# Side-chain requirements of a minibinder against a Sphingomonas VOC domain-containing protein

The target was a VOC domain-containing protein from Sphingomonas, possibly a single domain of the full protein. The site consisted of a stretch of β-strands and an adjoining loop, and the binder was a helical miniprotein of 85 residues.

Target sequence: MAVQLSKPQIDVGMIATDIEHALRFYRDLLGFVEVGEVDLPGICHIRRLQCGETIFRIVVPAAVPDQRAHTGAYDAETGLRYLTLTVTNLAEIVASAQAAGYPVPFPPKELRPGVMSAQIADGQGVTVELMQIEPQP

Starting binder sequence: SFEAAFKALTPDNQDMFQMSNMTLQALKNGLVKDPDKERKLQEALNAVLKDLIKKIAGNPIMAKAAKEMLKQNRALMPEFYKAHQ

Predicted structure:
């Protein structure tokens, strides 16, 4: 028996050490909509963002984690290493990320007719794959 | 039902309740190994739960659940800290 979802999407939680750095990328660059903020003094701070139907929580523990996510290539270690956003403005997003100083491990390329792909990185261990798919004629 | 009462909380209070519960379970199950971190989390959770109980007082089912979490957290604290809480 597989899971029977009562919500039609996966929500995501990200542990961060620098809330302003995370917000500059996810809220200010990518345009995720901030929908909530919760402080649990001495435990953590939570910023709740929304991307489409998905809730993306950025959680900053009060106690700084001993380990940091690998910031290199998405396939350099196991685990959840990347997210995919299918967008209509891929080139603009990549240009904005590059101008802001974020890594662009995979610059915009046409993978097949009508399909563009790129990769940018949040500088905190997450690669964001961007896909843009033209409607077929 | 309990799930209906939880869903009646604001999204912010749902997050506060859920994170408080996860923190309590980590403490109860010995997942916080550093004694100084453990002590600080126990103290912080006590204060957070008192605040949460006030915020959700209009939701008796969830307020009762938060009060039970507070009781369980206080039972984990050293006797010295219980006397000062």
């Amino acid at each position: 028996m597989a899971v029977q979802l009562s919500k039609p999407q996966i929500d995501v939680g990200m542990i961060a050490t620098d809330i302003e750095h995370a917000l500059r990328f996810y809220r200010d660059l990518l345009g995720f909509v901030e929908v909530g903020e919760v402080d649990l003094p001495g435990i953590c701070h939570i910023r709740r963002l929304q991307c489409g139907e998905t809730i993306f929580r950025i959680v900053v523990p009060a106690a700084v984690p001993d380990q940091r996510a690998h910031t290199g290539a998405y396939d350099a270690e196991t685990g959840l290493r990347y997210l995919t956003l299918t967008v209509t403005n891929l080139a603009e997003i990549v240009a904005s990320a590059q101008a802001a100083g974020y890594p662009v491990p995979f610059p915009p390329k046409e993978l097949r007719p009508g399909v563009m792909s790129a990769q940018i990185a949040d500088g905190q261990g997450v690669t964001v794959e961007l896909m843009q798919i033209e409607p077929q004629p | 039902s309990f799930e209906a009462a939880f869903k009646a909380l604001t999204p912010d209070n749902q997050d506060m309740f859920q994170m408080s519960n996860m923190t309590l379970q980590a403490l109860k199950n010995g997942l916080v190994k550093d004694p100084d971190k453990e002590r600080k989390l126990q103290e912080a959770l006590n204060a957070v739960l008192k605040d949460l109980i006030k915020k959700i007082a209009g939701n008796p089912i969830m307020a009762k659940a938060a009060k039970e979490m507070l009781k369980q957290n206080r039972a984990l604290m050293p006797e010295f800290y219980k006397a000062h809480q």

In the starting design, binder helix 1 lay against the strands. Its Asp12 and Asp15 formed salt bridges to target Arg48, with Asp15 also reaching Arg57, while Met16 and Met19 met a nonpolar patch around target Leu40. From helix 2, Leu41, Ala44, Leu45 and Val48 covered the region of target Gly42 and Ile43.

All structures here were generated by a model, and the effects on binding were computed from them rather than measured. Each variant was made from, and compared with, the best design so far.

## 1. Lys37Arg and Ala44Ile

With Lys37Arg and Ala44Ile together in binder helix 2, predicted affinity fell sharply. Lys37 had only grazed target Ala63 and Asp66, while Ala44 had rested against Gly42 in the target loop. The variant could not be placed reliably, so its contacts were unknown. A branched isoleucine may have crowded the loop, but the two effects could not be separated.

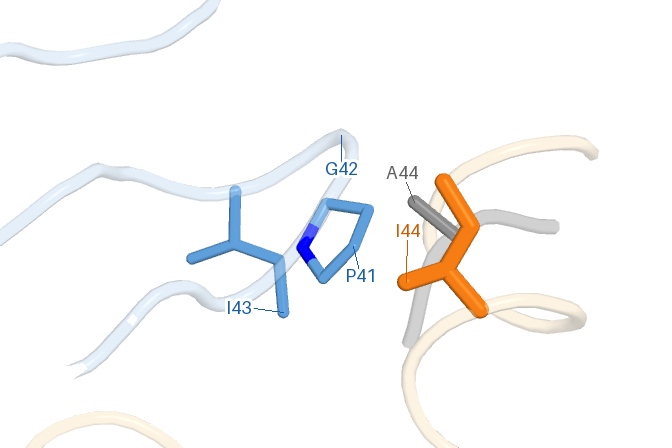
Binder Ala44Ile near target Pro41, Gly42 and Ile43, with the old side chain in gray, the new one in orange and target residues in blue. Here and below, any dashes link polar atoms that lie close in one sampled model; the description keeps to bonds found in a majority of the models.

## 2. Ala44Glu

The modelled interface deteriorated with Ala44Glu. Glutamate still touched target Gly42, as alanine had, but gained no charged partner. Since glycine has no side chain, a neighbor sits close to its backbone, where a carboxylate probably loses water without compensation. Alanine was kept.

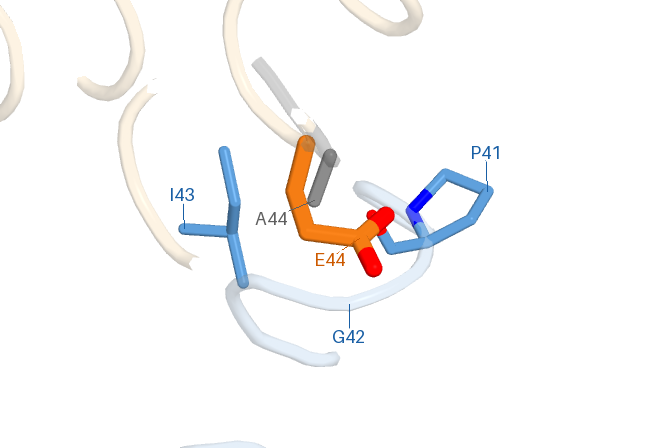
Binder Ala44Glu beside target Pro41, Gly42 and Ile43.

## 3. Asp12Glu

Asp12Glu, in helix 1, made the binder much less likely to bind, by the model. Glutamate preserved the contact with target Val38 but lost the salt bridge to Arg48. As the charge was unchanged, the extra methylene presumably carried the carboxylate out of position.

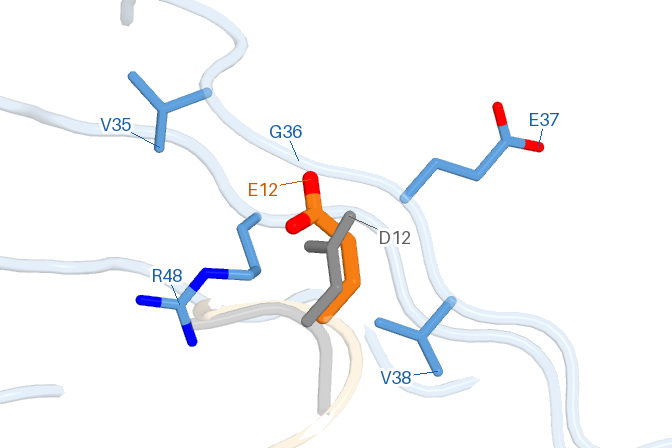
Binder Asp12Glu with target Val35, Gly36, Glu37, Val38 and Arg48.

## 4. Ala63Val

Ala63Val left predicted affinity essentially unchanged. This position lay in binder helix 3, and neither side chain made a lasting contact with the target, so the added nonpolar bulk had no surface there to cover. The mutation was not retained.

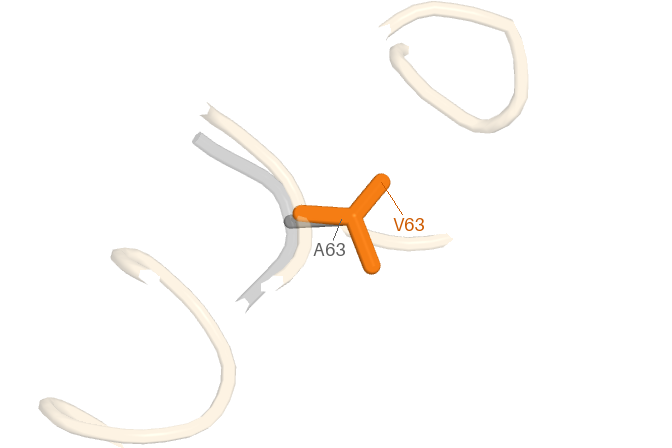
Binder Ala63Val, with no target residue near enough to be drawn.

## 5. Lys37Glu

Reversing a charge in helix 2 with Lys37Glu made no appreciable difference to the modelled interface. Lysine had brushed target Ala63 and Asp66, and glutamate had no consistent partner. That marginal contact apparently contributed little, and the starting design remained the best so far.

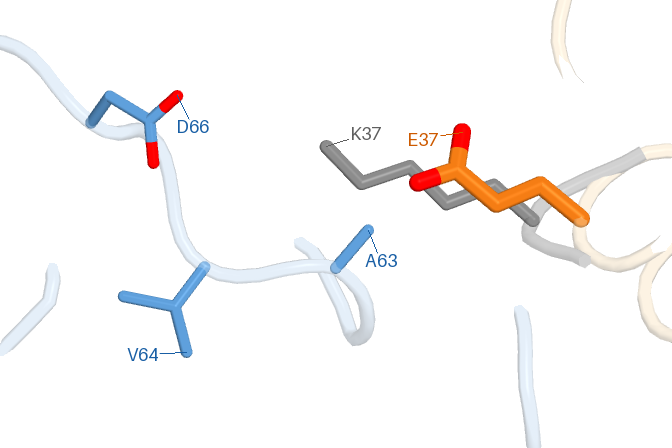
Binder Lys37Glu near target Ala63, Val64 and Asp66.

## 6. Pro11Tyr and Ala44Asp

Predicted affinity fell when Pro11Tyr in helix 1 was combined with Ala44Asp in helix 2. Tyrosine lay against target Arg48, which proline had scarcely reached. Aspartate stayed on target Gly42, but binder Leu41 lost its contact with target Ile43. The result resembled that of Ala44Glu, suggesting that an acid again suited the loop poorly, although the tyrosine's own effect was unresolved.

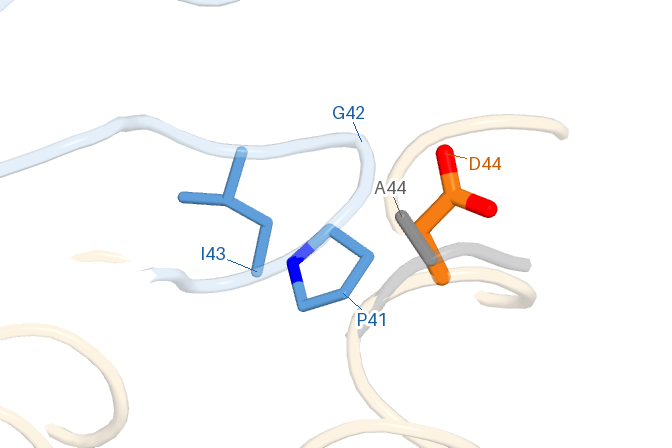
Binder Ala44Asp beside target Pro41, Gly42 and Ile43.

## 7. Asp12Tyr and Ser20Thr

The helix 1 pair Asp12Tyr and Ser20Thr caused a large deterioration of the modelled interface. Tyrosine lay across target Glu37 and Val38, and binder Asp15 gained a contact with Val38, but the salt bridge from position 12 to target Arg48 was gone. Threonine, like serine, only skimmed target Leu40. The missing ion pair was the likelier cause, given the result with Asp12Glu.

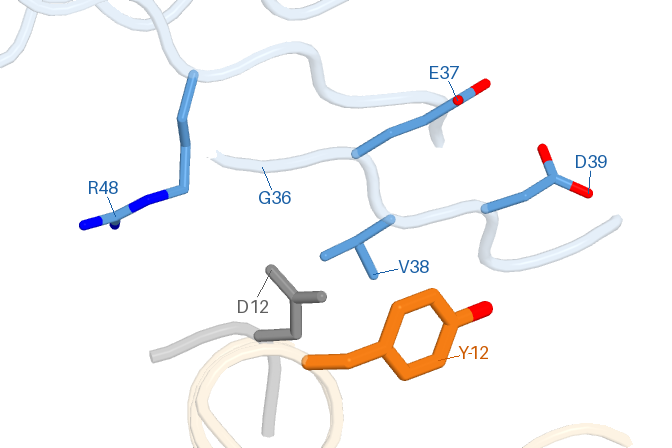
Binder Asp12Tyr with target Gly36, Glu37, Val38, Asp39 and Arg48.

## 8. Met19Phe

With Met19Phe in helix 1, predicted affinity rose. Methionine had touched target Leu40, Cys44 and Ile46, whereas phenylalanine kept Ile46 and reached Arg57 and Val59. A flat, rigid ring can cover branched aliphatic residues and lie along an arginine side chain, which plausibly gave a closer fit to the strands. This variant became the best design so far.

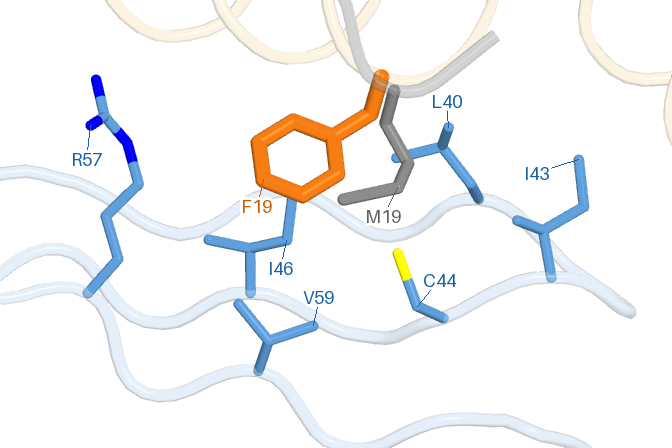
Binder Met19Phe among target Leu40, Ile43, Cys44, Ile46, Arg57 and Val59.

## 9. Asp12Lys

On the Phe19 background, Asp12Lys lowered predicted affinity steeply. Lysine still met target Val38, as binder Asp15 now did too, but it could not replace the salt bridge to target Arg48. Putting a positive charge near that arginine may have added repulsion to the loss.

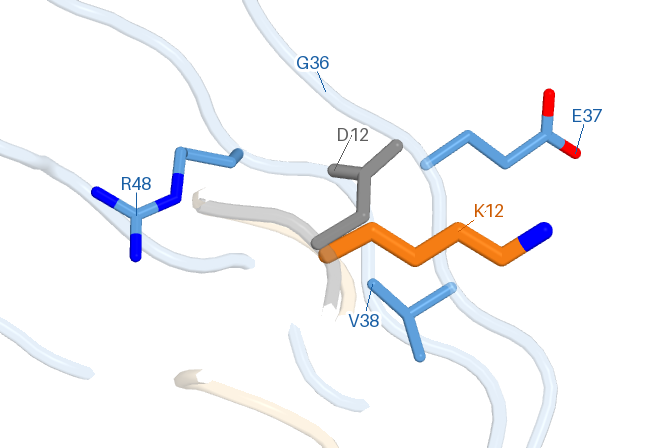
Binder Asp12Lys with target Gly36, Glu37, Val38 and Arg48.

## 10. Met16Arg and Lys64Ala

A variant carrying Met16Arg in helix 1 and Lys64Ala in helix 3 was about as likely to bind, by the model, as the best design so far. In that design Met16 rested on target Val38 and Leu40, and arginine did the same, probably through its aliphatic stem. Binder position 64 had no stable target contact with either side chain. The pair was not adopted.

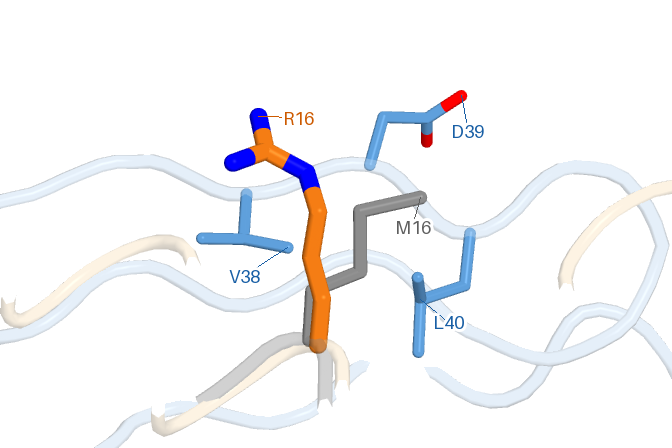
Binder Met16Arg over target Val38, Asp39 and Leu40.

## 11. Asp12His

The modelled interface deteriorated markedly with Asp12His. Histidine retained the contact with target Val38 and binder Asp15 acquired one, yet a largely neutral imidazole offered target Arg48 no counter-charge. As with tyrosine and lysine, contact around Val38 did not appear to repay the lost salt bridge.

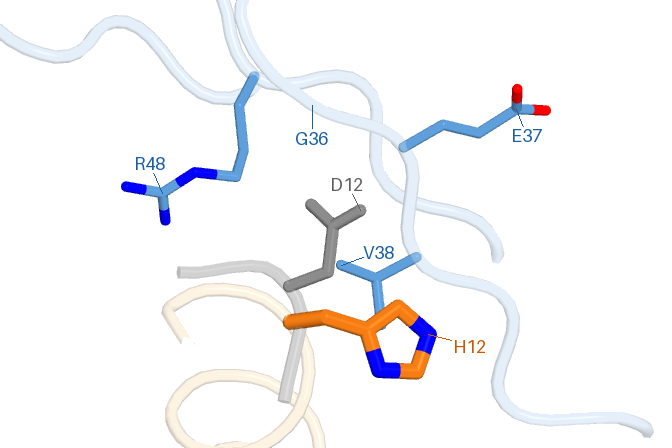
Binder Asp12His with target Gly36, Glu37, Val38 and Arg48.

## 12. Pro11Met and Met16Arg

Pro11Met and Met16Arg, both in helix 1, together improved the modelled interface. Where proline had been at the fringe of target Arg48, methionine lay along it and extended to Ile55. Arg16 kept the contacts of Met16 with target Val38 and Leu40. The new nonpolar contact, and the neutral result of variant 10, pointed toward Met11 as the source of the gain, though Pro11Met was not tested alone. Both mutations were carried forward with Phe19.

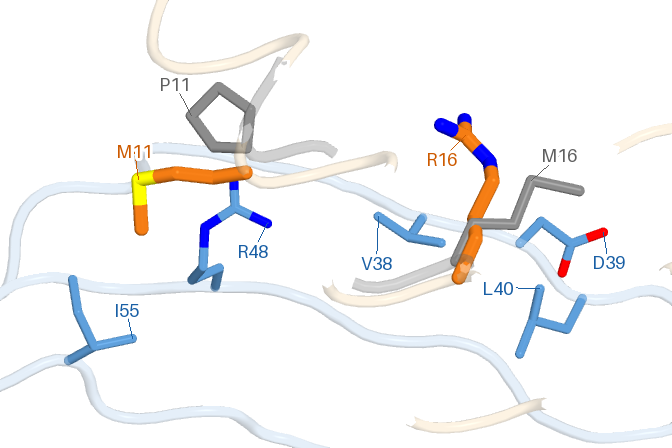
Binder Met16Arg and Pro11Met with target Val38, Asp39, Leu40, Arg48 and Ile55.

## 13. Arg16Pro

Arg16Pro produced a large fall in predicted affinity. Arginine had covered target Val38 and Leu40, but the variant had no dependable binding arrangement. Proline lacks both the reach of a long side chain and the amide hydrogen needed within a helix, so it may have distorted helix 1 between Asp15 and Phe19.

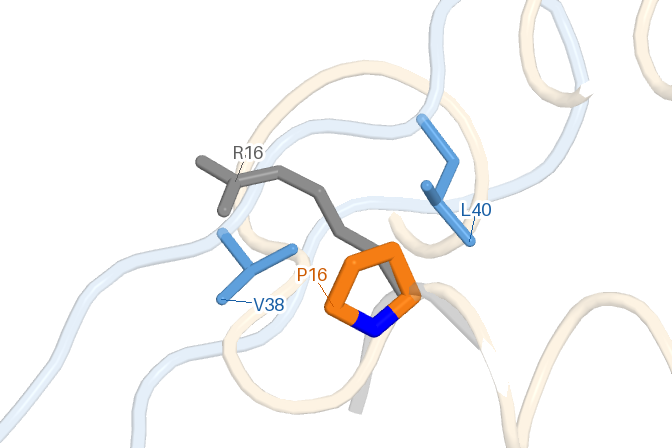
Binder Arg16Pro near target Val38 and Leu40, with the variant laid onto the earlier design's pose.

## 14. Asp15Ser and Leu41Met

Combining Asp15Ser in helix 1 with Leu41Met in helix 2 made binding far less likely, by the model, and left the binder's position uncertain. Asp15 had bridged target Arg48 and Arg57, and Leu41 had leaned on target Ile43. Serine cannot form salt bridges, whereas methionine remains nonpolar, so the lost charge seemed the more probable explanation. Neither mutation was examined separately.

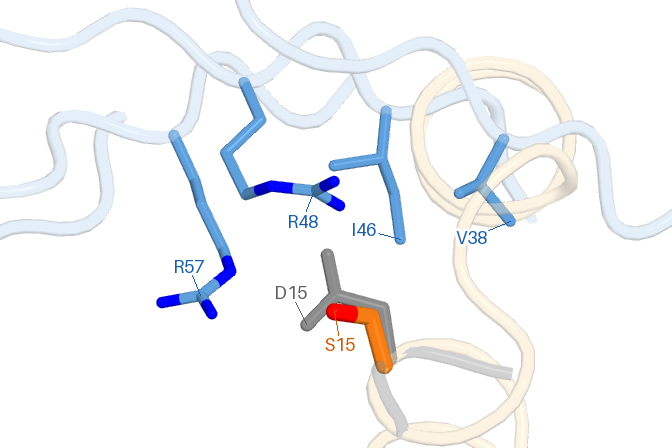
Binder Asp15Ser near target Val38, Ile46, Arg48 and Arg57, with the variant laid onto the earlier design's pose.

## 15. Ala63Val

Introduced this time alongside Met11, Arg16 and Phe19, Ala63Val left the modelled interface much as it was. The helix 3 position again had no persistent contact with the target, with either side chain, and alanine stayed.

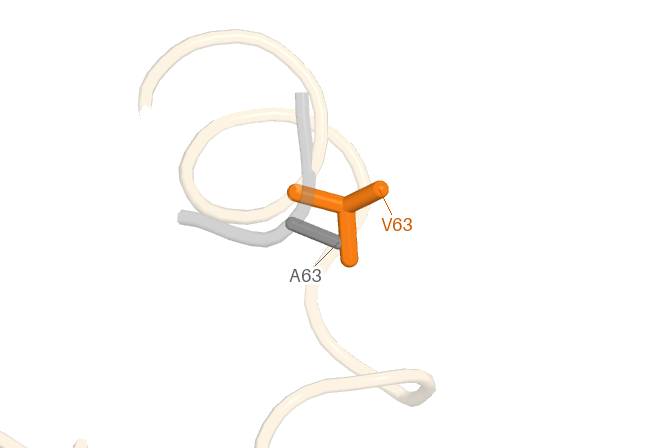
Binder Ala63Val, with no target residue within drawing range.

## 16. Met11Ile

Predicted affinity declined with Met11Ile. Isoleucine held the contact with target Arg48 but no longer reached Ile55. Because both side chains are nonpolar and similar in volume, the difference probably lay in shape, with the unbranched methionine extending farther from helix 1. Methionine was kept.

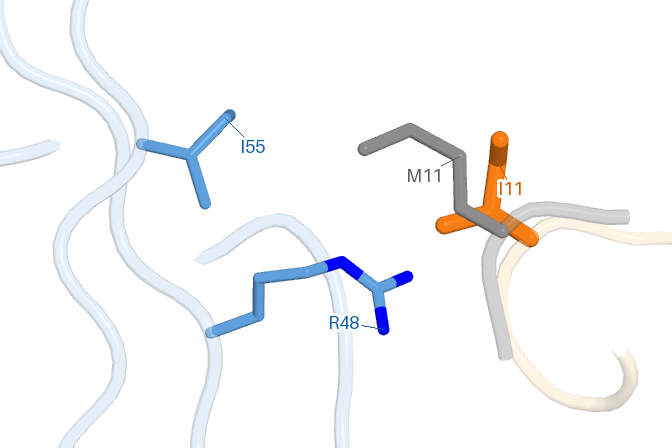
Binder Met11Ile with target Arg48 and Ile55.

## 17. Asp12Asn

Asp12Asn left the binder much less likely to bind, by the model. Aspartate had touched target Val38 and paired with Arg48, while no trustworthy complex emerged for asparagine. The amide has nearly the same shape but no charge. Taken with Asp12Glu, this suggested that the position needed both a negative charge and a short side chain.

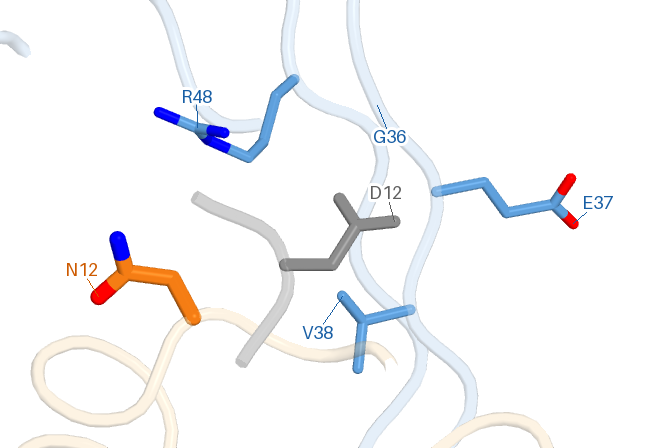
Binder Asp12Asn with target Gly36, Glu37, Val38 and Arg48.

## The resulting design and what the predictions favored

The best design overall was variant 12, which carried Pro11Met, Met16Arg and Met19Phe and had higher predicted affinity than the starting design.

Final binder sequence: SFEAAFKALTMDNQDRFQFSNMTLQALKNGLVKDPDKERKLQEALNAVLKDLIKKIAGNPIMAKAAKEMLKQNRALMPEFYKAHQ

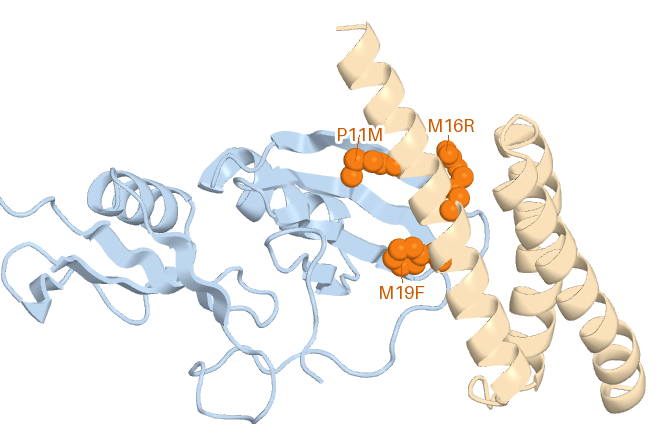
The whole final complex, with the target in pale blue, the binder in pale orange and side chains that differ from the start as orange spheres.

Its interface was modelled with confidence. The original salt bridges persisted, the backbone of binder Ala8 formed a hydrogen bond to target Arg48, and Phe19 touched target Leu40 as well as Ile46, Arg57 and Val59.

Above all, the predictions favored short acidic side chains facing the target's arginines. Binder Asp12 paired with Arg48, and every variant that replaced it fared far worse, even with glutamate or asparagine. Asp15, spanning target Arg48 and Arg57, also appeared important, although that evidence came from a double mutation.

Around these charges, the predictions favored side chains shaped to cover the strands: an aromatic ring at binder position 19, and at position 11 a long, unbranched methionine able to reach target Ile55. Position 16 accepted methionine or arginine over target Val38 and Leu40, but not proline.

On helix 2, the nonpolar Leu41, Leu45 and Val48 surrounded target Ile43, and the small Ala44 was preferred against Gly42. The mutations tried at binder positions 63 and 64, and Lys37Glu, offered no predicted benefit. The predictions argued against acidic and possibly bulky residues at position 44, branching at position 11, proline in the middle of helix 1, and any loss of the aspartates' salt bridges.